# Editing a nanobody against a putative pterin-4-alpha-carbinolamine dehydratase

The target is a putative pterin-4-alpha-carbinolamine dehydratase from Spirochaetaceae, or possibly one domain of it.

Target sequence: MDKLHMQQCKPCRGDEPALTQDEIELFLEQVPAWKLYQAQEGPRITRGFSFDDFSQALSFTDRVGQLAEQQGHHPRITTEWGKVEVSWWTHKISGLHTNDFIMASRTDKLYDEFSGAAS

The binder is a nanobody, numbered sequentially along its chain rather than by an antibody scheme.

Starting nanobody: QVQLQESGGGLEQPGGSLRLSCATSGVTLSSANTGWYRQAPGKQRELVATFRRRRGIKYADFVEGRFTISRDNAKNTVYLQMNGLRPEDTAVYYCHALVVESRRLIYDHYWGQGTQVTVSS

Structure prediction before any mutation:
């Protein structure tokens, strides 16, 4: 599979087949900091991001939100002092779609740029 | 509990060789994805090579045939033979396992503490 952060999200049809276990494993190779877990409505992927204070955490939250708007695919974001947790899943299929891994990879890239700019 | 411990890093000259070892416990190597990632200063952690439990071996493009991953299931050990080392191979190398329980859809990443590989410029 090609690099995820270079890909664009595509509209998800409700009748698309679920990702196979092999596909999930291949995607997780590219986003090794993300954890897959079973939520009540299906699987999600999540990652926590660390910051020095709440102001930085809130700024990162805004950047993730802008990315979500640009790509037309939206996450759950939880913002705390020094921490942001981002979760991706696809509501239409109550689970994971390629878009979720694309967005996870883009979120990772965003964090690296955010942390590098803050130094 | 899954534990991973790397060894075999060090300082080499360009064109040199190193062999990394990863002692594993709490994981059955044939039933997990196991391999190596690396992280250079200022860069993201990136795949080097992995045994995929269902698809065989994958090498990153930058490996260009210079590295060989192998394993000894009886010793629970994964190896990375690194030949033709270049200064850009300088990084911390991490042993990695993706443990999958397919009936419960559980996918857990595990990491060792890393071993430094430095190739002089």
């Amino acid at each position: 599979m090609d690099k995820l952060h270079m890909q664009q999200c595509k509209p998800c049809r409700g009748d698309e087949p679920a990702l196979t276990q092999d596909e999930i494993e291949l995607f997780l190779e590219q986003v090794p900091a993300w954890k897959l877990y079973q939520a009540q409505e299906g699987p999600r992927i999540t990652r926590g991001f660390s910051f020095d204070d709440f102001s930085q955490a809130l700024s990162f939250t805004d950047r993730v939100g802008q990315l979500a708007e640009q790509q037309g695919h939206h996450p759950r974001i939880t913002t705390e002092w020094g921490k942001v947790e981002v979760s991706w899943w696809t509501h239409k299929i109550s689970g994971l779609h390629t878009n979720d891994f694309i967005m996870a990879s883009r979120t990772d890239k965003l964090y690296d740029e955010f942390s590098g700019a803050a130094s | 509990q899954v534990q991973l411990q790397e060894s075999g890093g060090g300082l080499e000259q360009p064109g040199g060789s190193l062999r990394l070892s990863c002692a594993t416990s709490g994981v059955t190597l044939s039933s997990a994805n196991t391999g190596w990632y690396r992280q250079a200063p200022g860069k993201q952690r990136e795949l080097v090579a992995t045994f995929r439990r269902r698809r065989g071996i994958k090498y990153a493009d930058f490996v260009e045939g210079r590295f060989t991953i192998s394993r000894d299931n009886a010793k629970n050990t994964v190896y990375l033979q690194m030949n033709g080392l270049r200064p850009e191979d300088t990084a911390v190398y991490y042993c990695h396992a993706l443990v999958v329980e397919s009936r419960r859809l559980i996918y857990d990443h595990y990491w060792g503490q890393g071993t430094q590989v430095t190739v002089s410029s």

The site runs from a target helix carrying Gln21, Asp22, Glu25, Leu26, Leu28 and Glu29, through a loop with Pro32 and Trp34, to a strand spanning Lys35 to Gln38. Every structure and outcome here is computed, and none comes from an assay.

Each step edits the nanobody and is compared with the best design so far.

## Leu98→Tyr and His109→Asn

Does the variant with Leu98→Tyr and His109→Asn bind worse than the starting design? Yes, it is predicted to.

In CDR3, Tyr98 rests against the target's Glu25 and Leu28, as leucine does. Asn109 trades histidine's contact with target Leu28 and Pro32 for hydrogen bonds to the Pro32 and Trp34 backbone. The binder's Tyr107 also loses its hold on the helix, so lost packing may outweigh the new bonds.

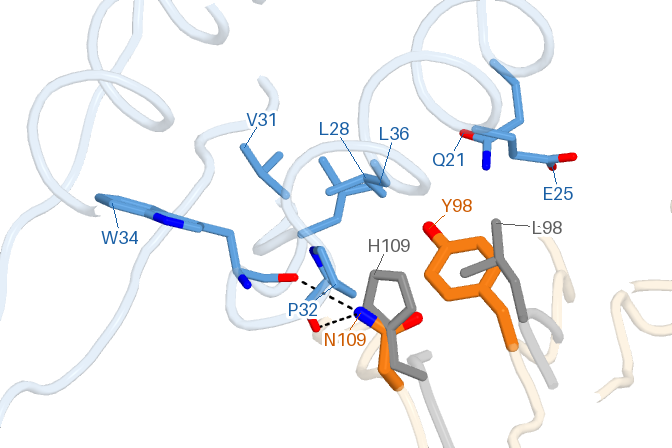
Leu98→Tyr and His109→Asn near target Glu25, Leu28, Pro32 and Trp34, with old side chains gray, new ones orange and target residues blue. The close-ups each come from a single predicted structure, whose polar contacts are dashed; the discussion ignores those that don't recur across predictions.

## Tyr107→Arg

Does Tyr107→Arg loosen the binder's hold? Yes, the predicted hold is far weaker.

This CDR3 tyrosine covers the target's Ile24, Glu25, Leu28 and Leu36. With arginine, no reliable binding arrangement emerges. A charged group probably suits this largely greasy patch poorly.

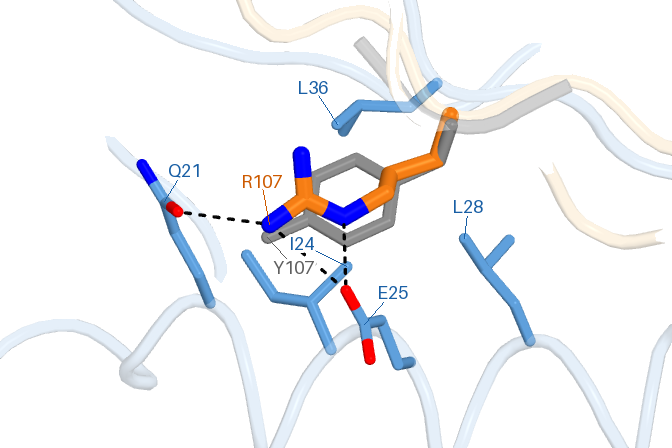
Tyr107→Arg beside target Ile24, Glu25, Leu28 and Leu36.

## Asn33→Arg and Arg52→Lys

Asn33→Arg with Arg52→Lys: gain, loss or wash? A large predicted loss.

Asn33 in CDR1 hydrogen-bonds to target Glu25, while Arg52 in CDR2 lies against Leu26 and forms a salt bridge with Glu29. The variant cannot be placed with confidence despite its extra positive charge, suggesting that shape matters too on this acidic helix.

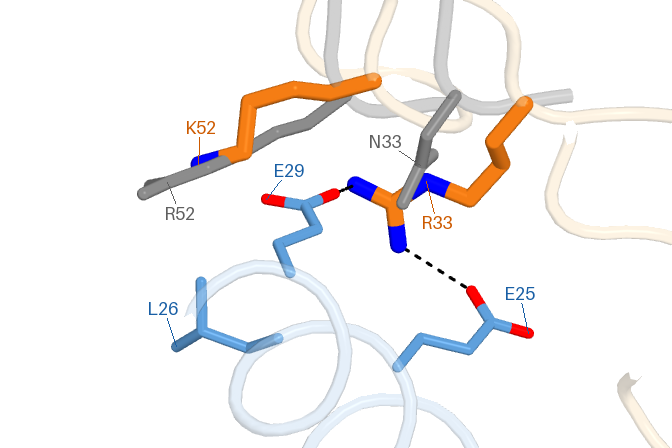
Asn33→Arg and Arg52→Lys near target Glu25, Leu26 and Glu29.

## Leu98→Ser and Leu105→Phe

How do Leu98→Ser and Leu105→Phe change binding? They erode it badly in the prediction.

Leu98 sits against the target's Glu25 and Leu28, and Leu105, also in CDR3, against Gln38. The variant's position is uncertain. Serine may leave a gap or phenylalanine may crowd the strand.

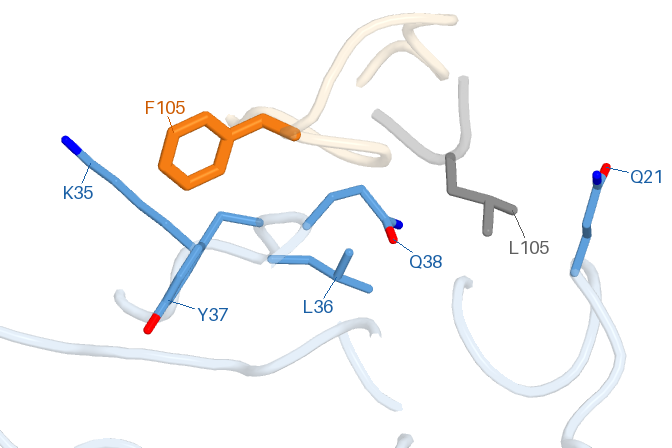
Leu105→Phe near target Gln21 and Gln38, with the variant laid onto the earlier design's pose.

## Arg52→Pro and Arg54→Pro

True or false: Arg52→Pro and Arg54→Pro cost some binding? True, and the expected cost is large.

These CDR2 arginines pair with target Glu29 and Asp22 respectively, and Arg54 also hydrogen-bonds to Gln21. Prolines cannot form those salt bridges and may distort the loop, which could explain why no dependable complex appears.

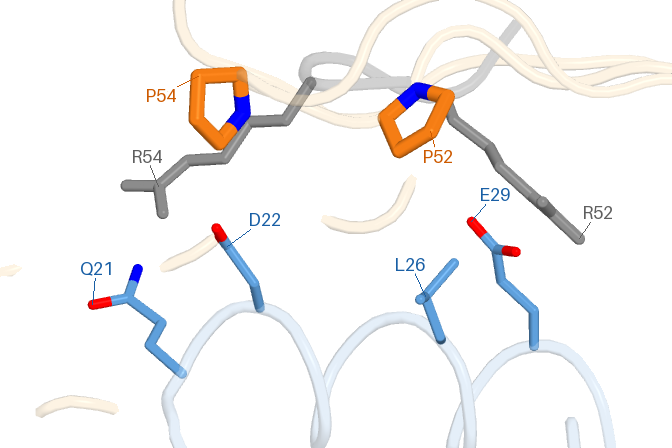
Arg52→Pro and Arg54→Pro near target Gln21, Asp22, Leu26 and Glu29.

## Arg53→Val and Leu98→Val

What do Arg53→Val and Leu98→Val do to the complex? They are predicted to weaken it greatly.

Both original residues meet target Glu25, with CDR2's Arg53 supplying a salt bridge. Valine lacks arginine's charge and leucine's reach. Either change could be why the variant finds no convincing fit.

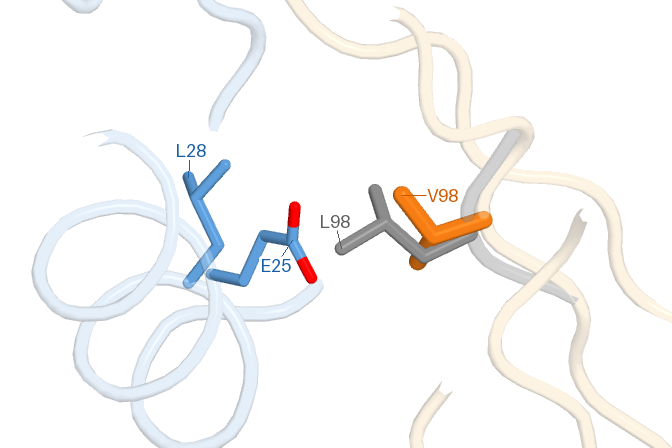
Leu98→Val near target Glu25 and Leu28, with the variant laid onto the earlier design's pose.

## Lys58→Asn and Leu105→Gly

Is binding worse with Lys58→Asn and Leu105→Gly? No, it is predicted to be better, and both edits carry forward.

In CDR2, Lys58 has no lasting target contact, and asparagine only grazes Glu29. Gly105 gives up leucine's packing against target Gln38 and hydrogen-bonds to it through the backbone. Flexibility may help CDR3 settle against the strand, though neither edit is tested alone.

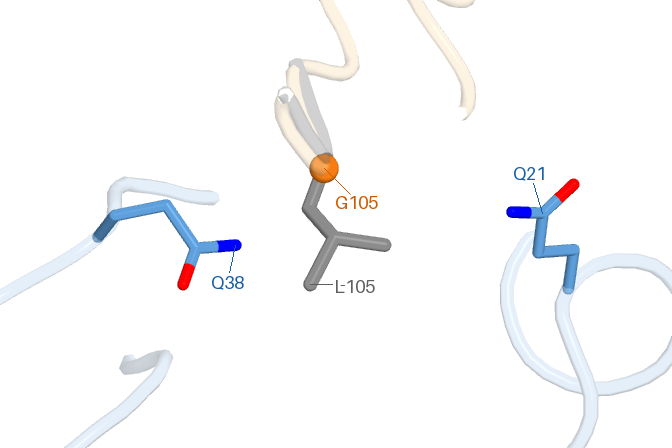
Leu105→Gly near target Gln21 and Gln38.

## Ser102→Asn and Gly105→Leu

Do Ser102→Asn and Gly105→Leu reduce the binder's hold? Yes, the computed hold is reduced.

CDR3's Ser102 now makes no consistent contact, and asparagine just brushes target Gln21. Leu105 keeps the backbone bond to Gln38 and adds packing against Gln21 and Gln38. These contacts do not explain the decline.

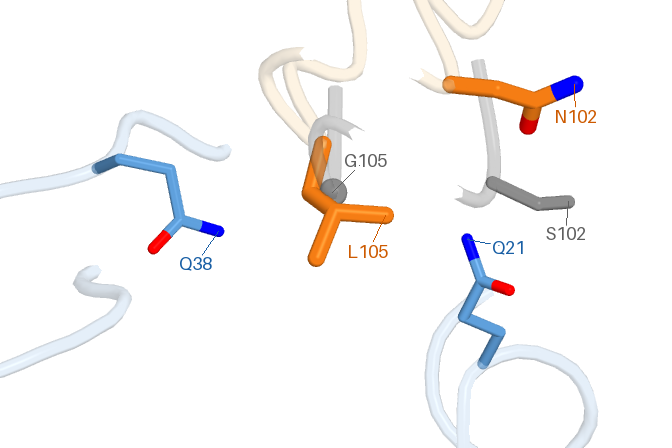
Ser102→Asn and Gly105→Leu near target Gln21 and Gln38.

## Leu98→Pro

Is Leu98→Pro a gain, a loss or a wash? A heavy predicted loss.

Without leucine against the target's Glu25 and Leu28, the model cannot place the binder reliably. Proline is shorter and lacks a backbone NH, so it may disturb both the packing and the base of CDR3.

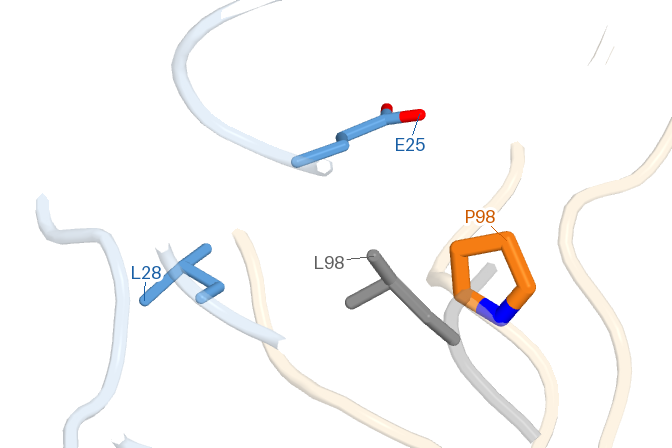
Leu98→Pro beside target Glu25 and Leu28.

## Arg53→Tyr and His109→Lys

How does binding respond to Arg53→Tyr and His109→Lys? It is predicted to fall sharply.

Tyrosine cannot replace Arg53's salt bridge to target Glu25. Lysine lacks the ring that His109 sets against Leu28 and Pro32 while bonding to the Trp34 backbone. The variant has no trustworthy pose, and either edit could be responsible.

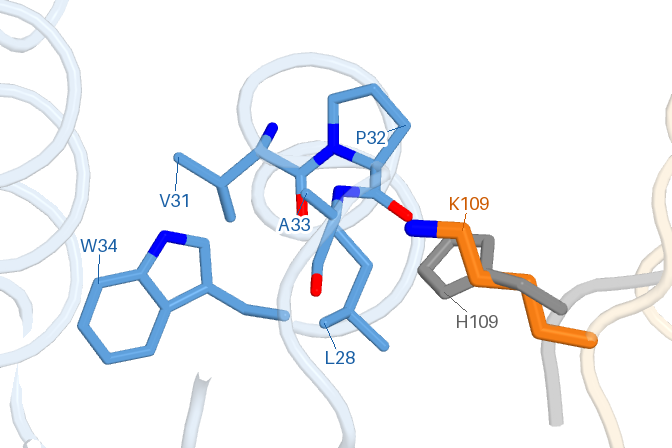
His109→Lys near target Leu28, Pro32 and Trp34, with the variant laid onto the earlier design's pose.

## Arg104→Thr and Tyr107→Ser

True or false: Arg104→Thr and Tyr107→Ser sacrifice binding? False. Predicted binding improves, making this the best design so far.

In CDR3, Arg104 only skims target Gln38, whereas Thr104 makes a backbone hydrogen bond to it. Ser107 surrenders tyrosine's broad packing but bonds to Gln21 and pairs backbone to backbone with Leu36. The binder's His109 gains a bond to the Leu28 backbone, while Arg54 loses its bond to Gln21. Together, the smaller residues may let CDR3 lie closer to the strand.

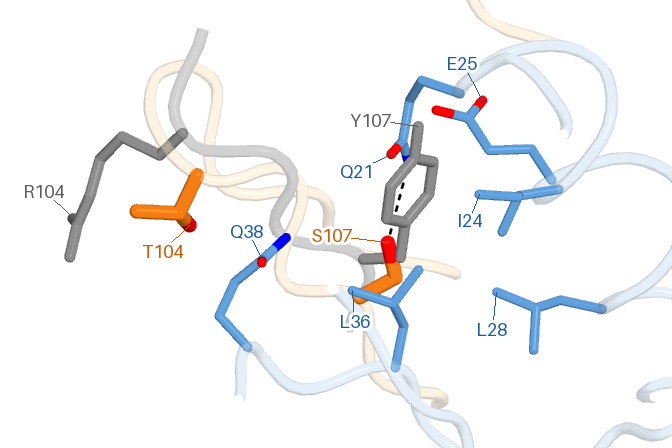
Arg104→Thr and Tyr107→Ser near target Gln21, Leu28, Leu36 and Gln38.

## Arg54→Gln and Gly105→Pro

What do Arg54→Gln and Gly105→Pro do to the strength of the complex? They weaken it in the model.

Arg54 leans on target Asp22, which neutral glutamine hardly reaches. Pro105 turns glycine's faint contacts into packing and a backbone bond with Gln38, but the binder's Thr104 loses its own bond there. Lost charge or a stiffer loop could account for the result.

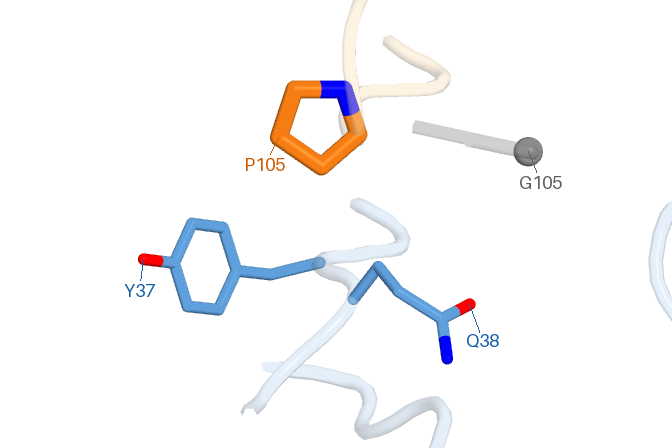
Gly105→Pro near target Tyr37 and Gln38, with the old binder laid onto the new pose.

## Ser107→Ile

Is the Ser107→Ile variant a poorer binder? No, it is predicted to be stronger, and the edit is kept.

Isoleucine drops serine's hydrogen bond to target Gln21, preserves the backbone pairing with Leu36, and nestles against Gln21, Leu28 and Leu36. The binder's Ile106 also meets target Tyr37, although Val100 eases off Glu25 and Thr104 loses its Gln38 bond. Isoleucine, compact and well suited to strands, probably covers the greasy patch without disrupting the pairing.

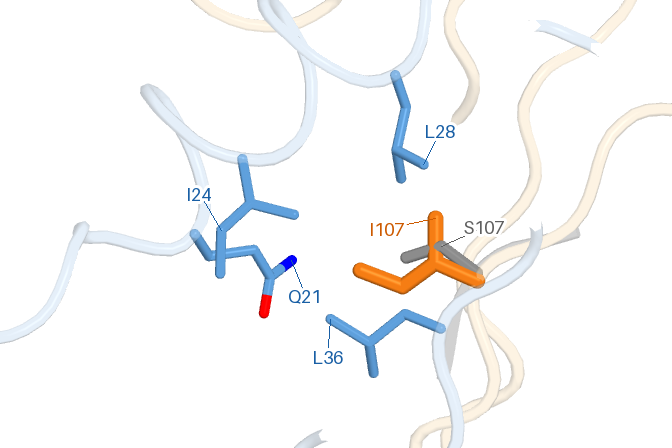
Ser107→Ile beside target Gln21, Ile24, Leu28 and Leu36.

## Val100→Ala and Ile107→Arg

Do Val100→Ala and Ile107→Arg weaken the hold on the target? Yes, the predicted drop is large.

CDR3's Val100 lightly touches target Gln21 and Glu25, and alanine loses even that. Arg107 keeps the Leu36 pairing, bonds to Gln21 and forms a salt bridge with Glu25, while the binder's Asn33 loses its Glu25 bond. As with the earlier arginine here, placing charge against leucines may be costly.

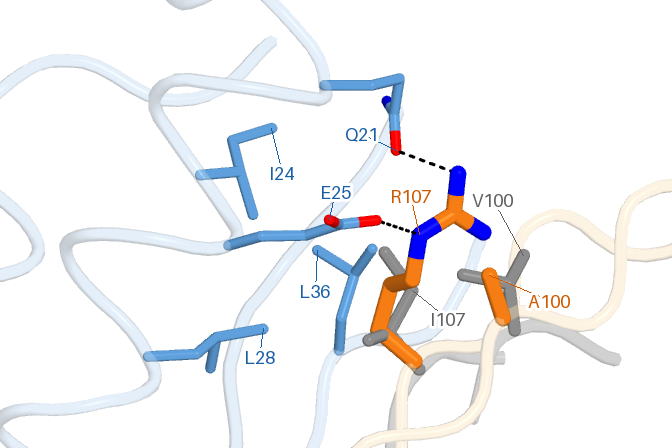
Val100→Ala and Ile107→Arg near target Gln21, Glu25, Leu28 and Leu36.

## Gly105→Leu and Ile107→Tyr

Gain, loss or wash for Gly105→Leu with Ile107→Tyr? A large computed loss.

Both edits restore starting residues. Leu105 presses on target Gln38, which glycine scarcely meets. Tyr107 retains isoleucine's contacts and adds Glu25 packing and a Gln21 hydrogen bond. The contacts offer no clear explanation, though extra bulk may strain the loop.

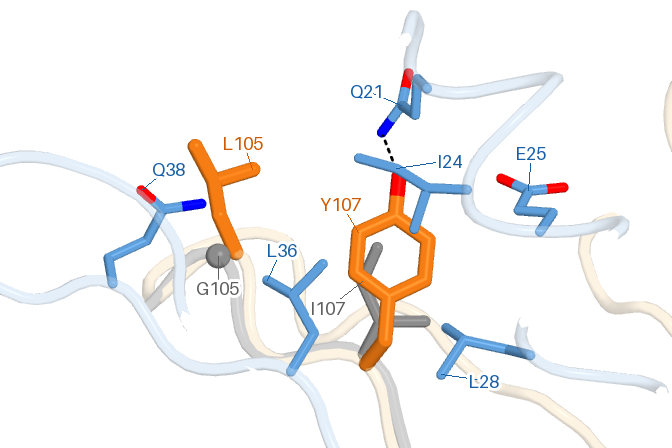
Gly105→Leu and Ile107→Tyr near target Gln21, Glu25, Leu28, Leu36 and Gln38.

## Leu98→Val and Gly105→His

How do Leu98→Val and Gly105→His affect binding? They are expected to erode it severely.

Valine shortens the side chain facing target Glu25 and Leu28, and histidine adds a ring where glycine skirts Leu36 and Gln38. No well-defined complex results, and the two effects cannot be separated.

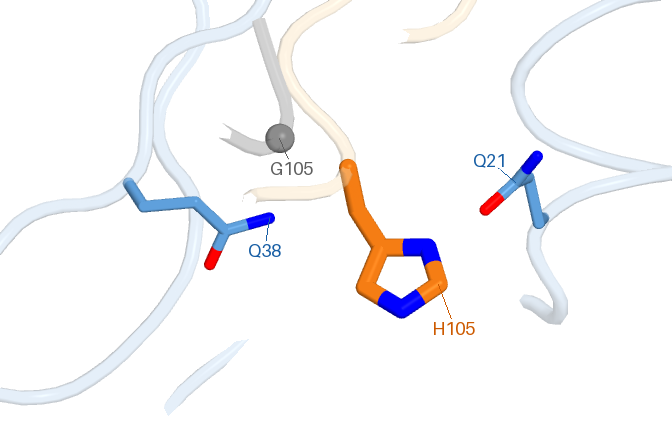
Gly105→His near target Gln21 and Gln38, with the variant laid onto the earlier design's pose.

## What this target wants

The best design overall comes from the Ser107→Ile step and differs from the start by Lys58→Asn, Arg104→Thr, Leu105→Gly and Tyr107→Ile. It is predicted to bind far better, with a confidently modelled interface.

Final nanobody: QVQLQESGGGLEQPGGSLRLSCATSGVTLSSANTGWYRQAPGKQRELVATFRRRRGINYADFVEGRFTISRDNAKNTVYLQMNGLRPEDTAVYYCHALVVESRTGIIDHYWGQGTQVTVSS

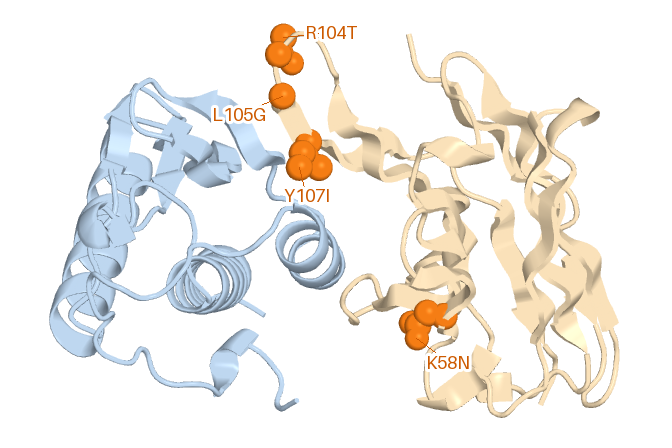
The final complex, with the target pale blue, the binder pale orange and side chains that differ from the start as orange spheres.

Along the acidic helix, the predictions favor keeping the binder's Arg52, Arg53 and Arg55, paired with target Glu29, Glu25 and Asp22, and Asn33 bonded to Glu25. Support for Asn33, Arg52 and Arg53 comes from contacts and paired edits, while Arg55 is never varied. Also untested are the framework's Tyr37 and Trp111, against target Pro32, and Gln44, bonded to target Asp112.

Around target Leu28 and Leu36, the predictions favor a snug, largely nonpolar fit: leucine at binder position 98, histidine at 109, and isoleucine at 107 with its backbone paired to the target strand. Glycine at 105 fares best, though it is always changed alongside another position.

The predictions argue against replacing Leu98, putting arginine at 107, adding bulk at 105 or stripping arginines from CDR2. Extra contacts alone do not ensure better modelled binding.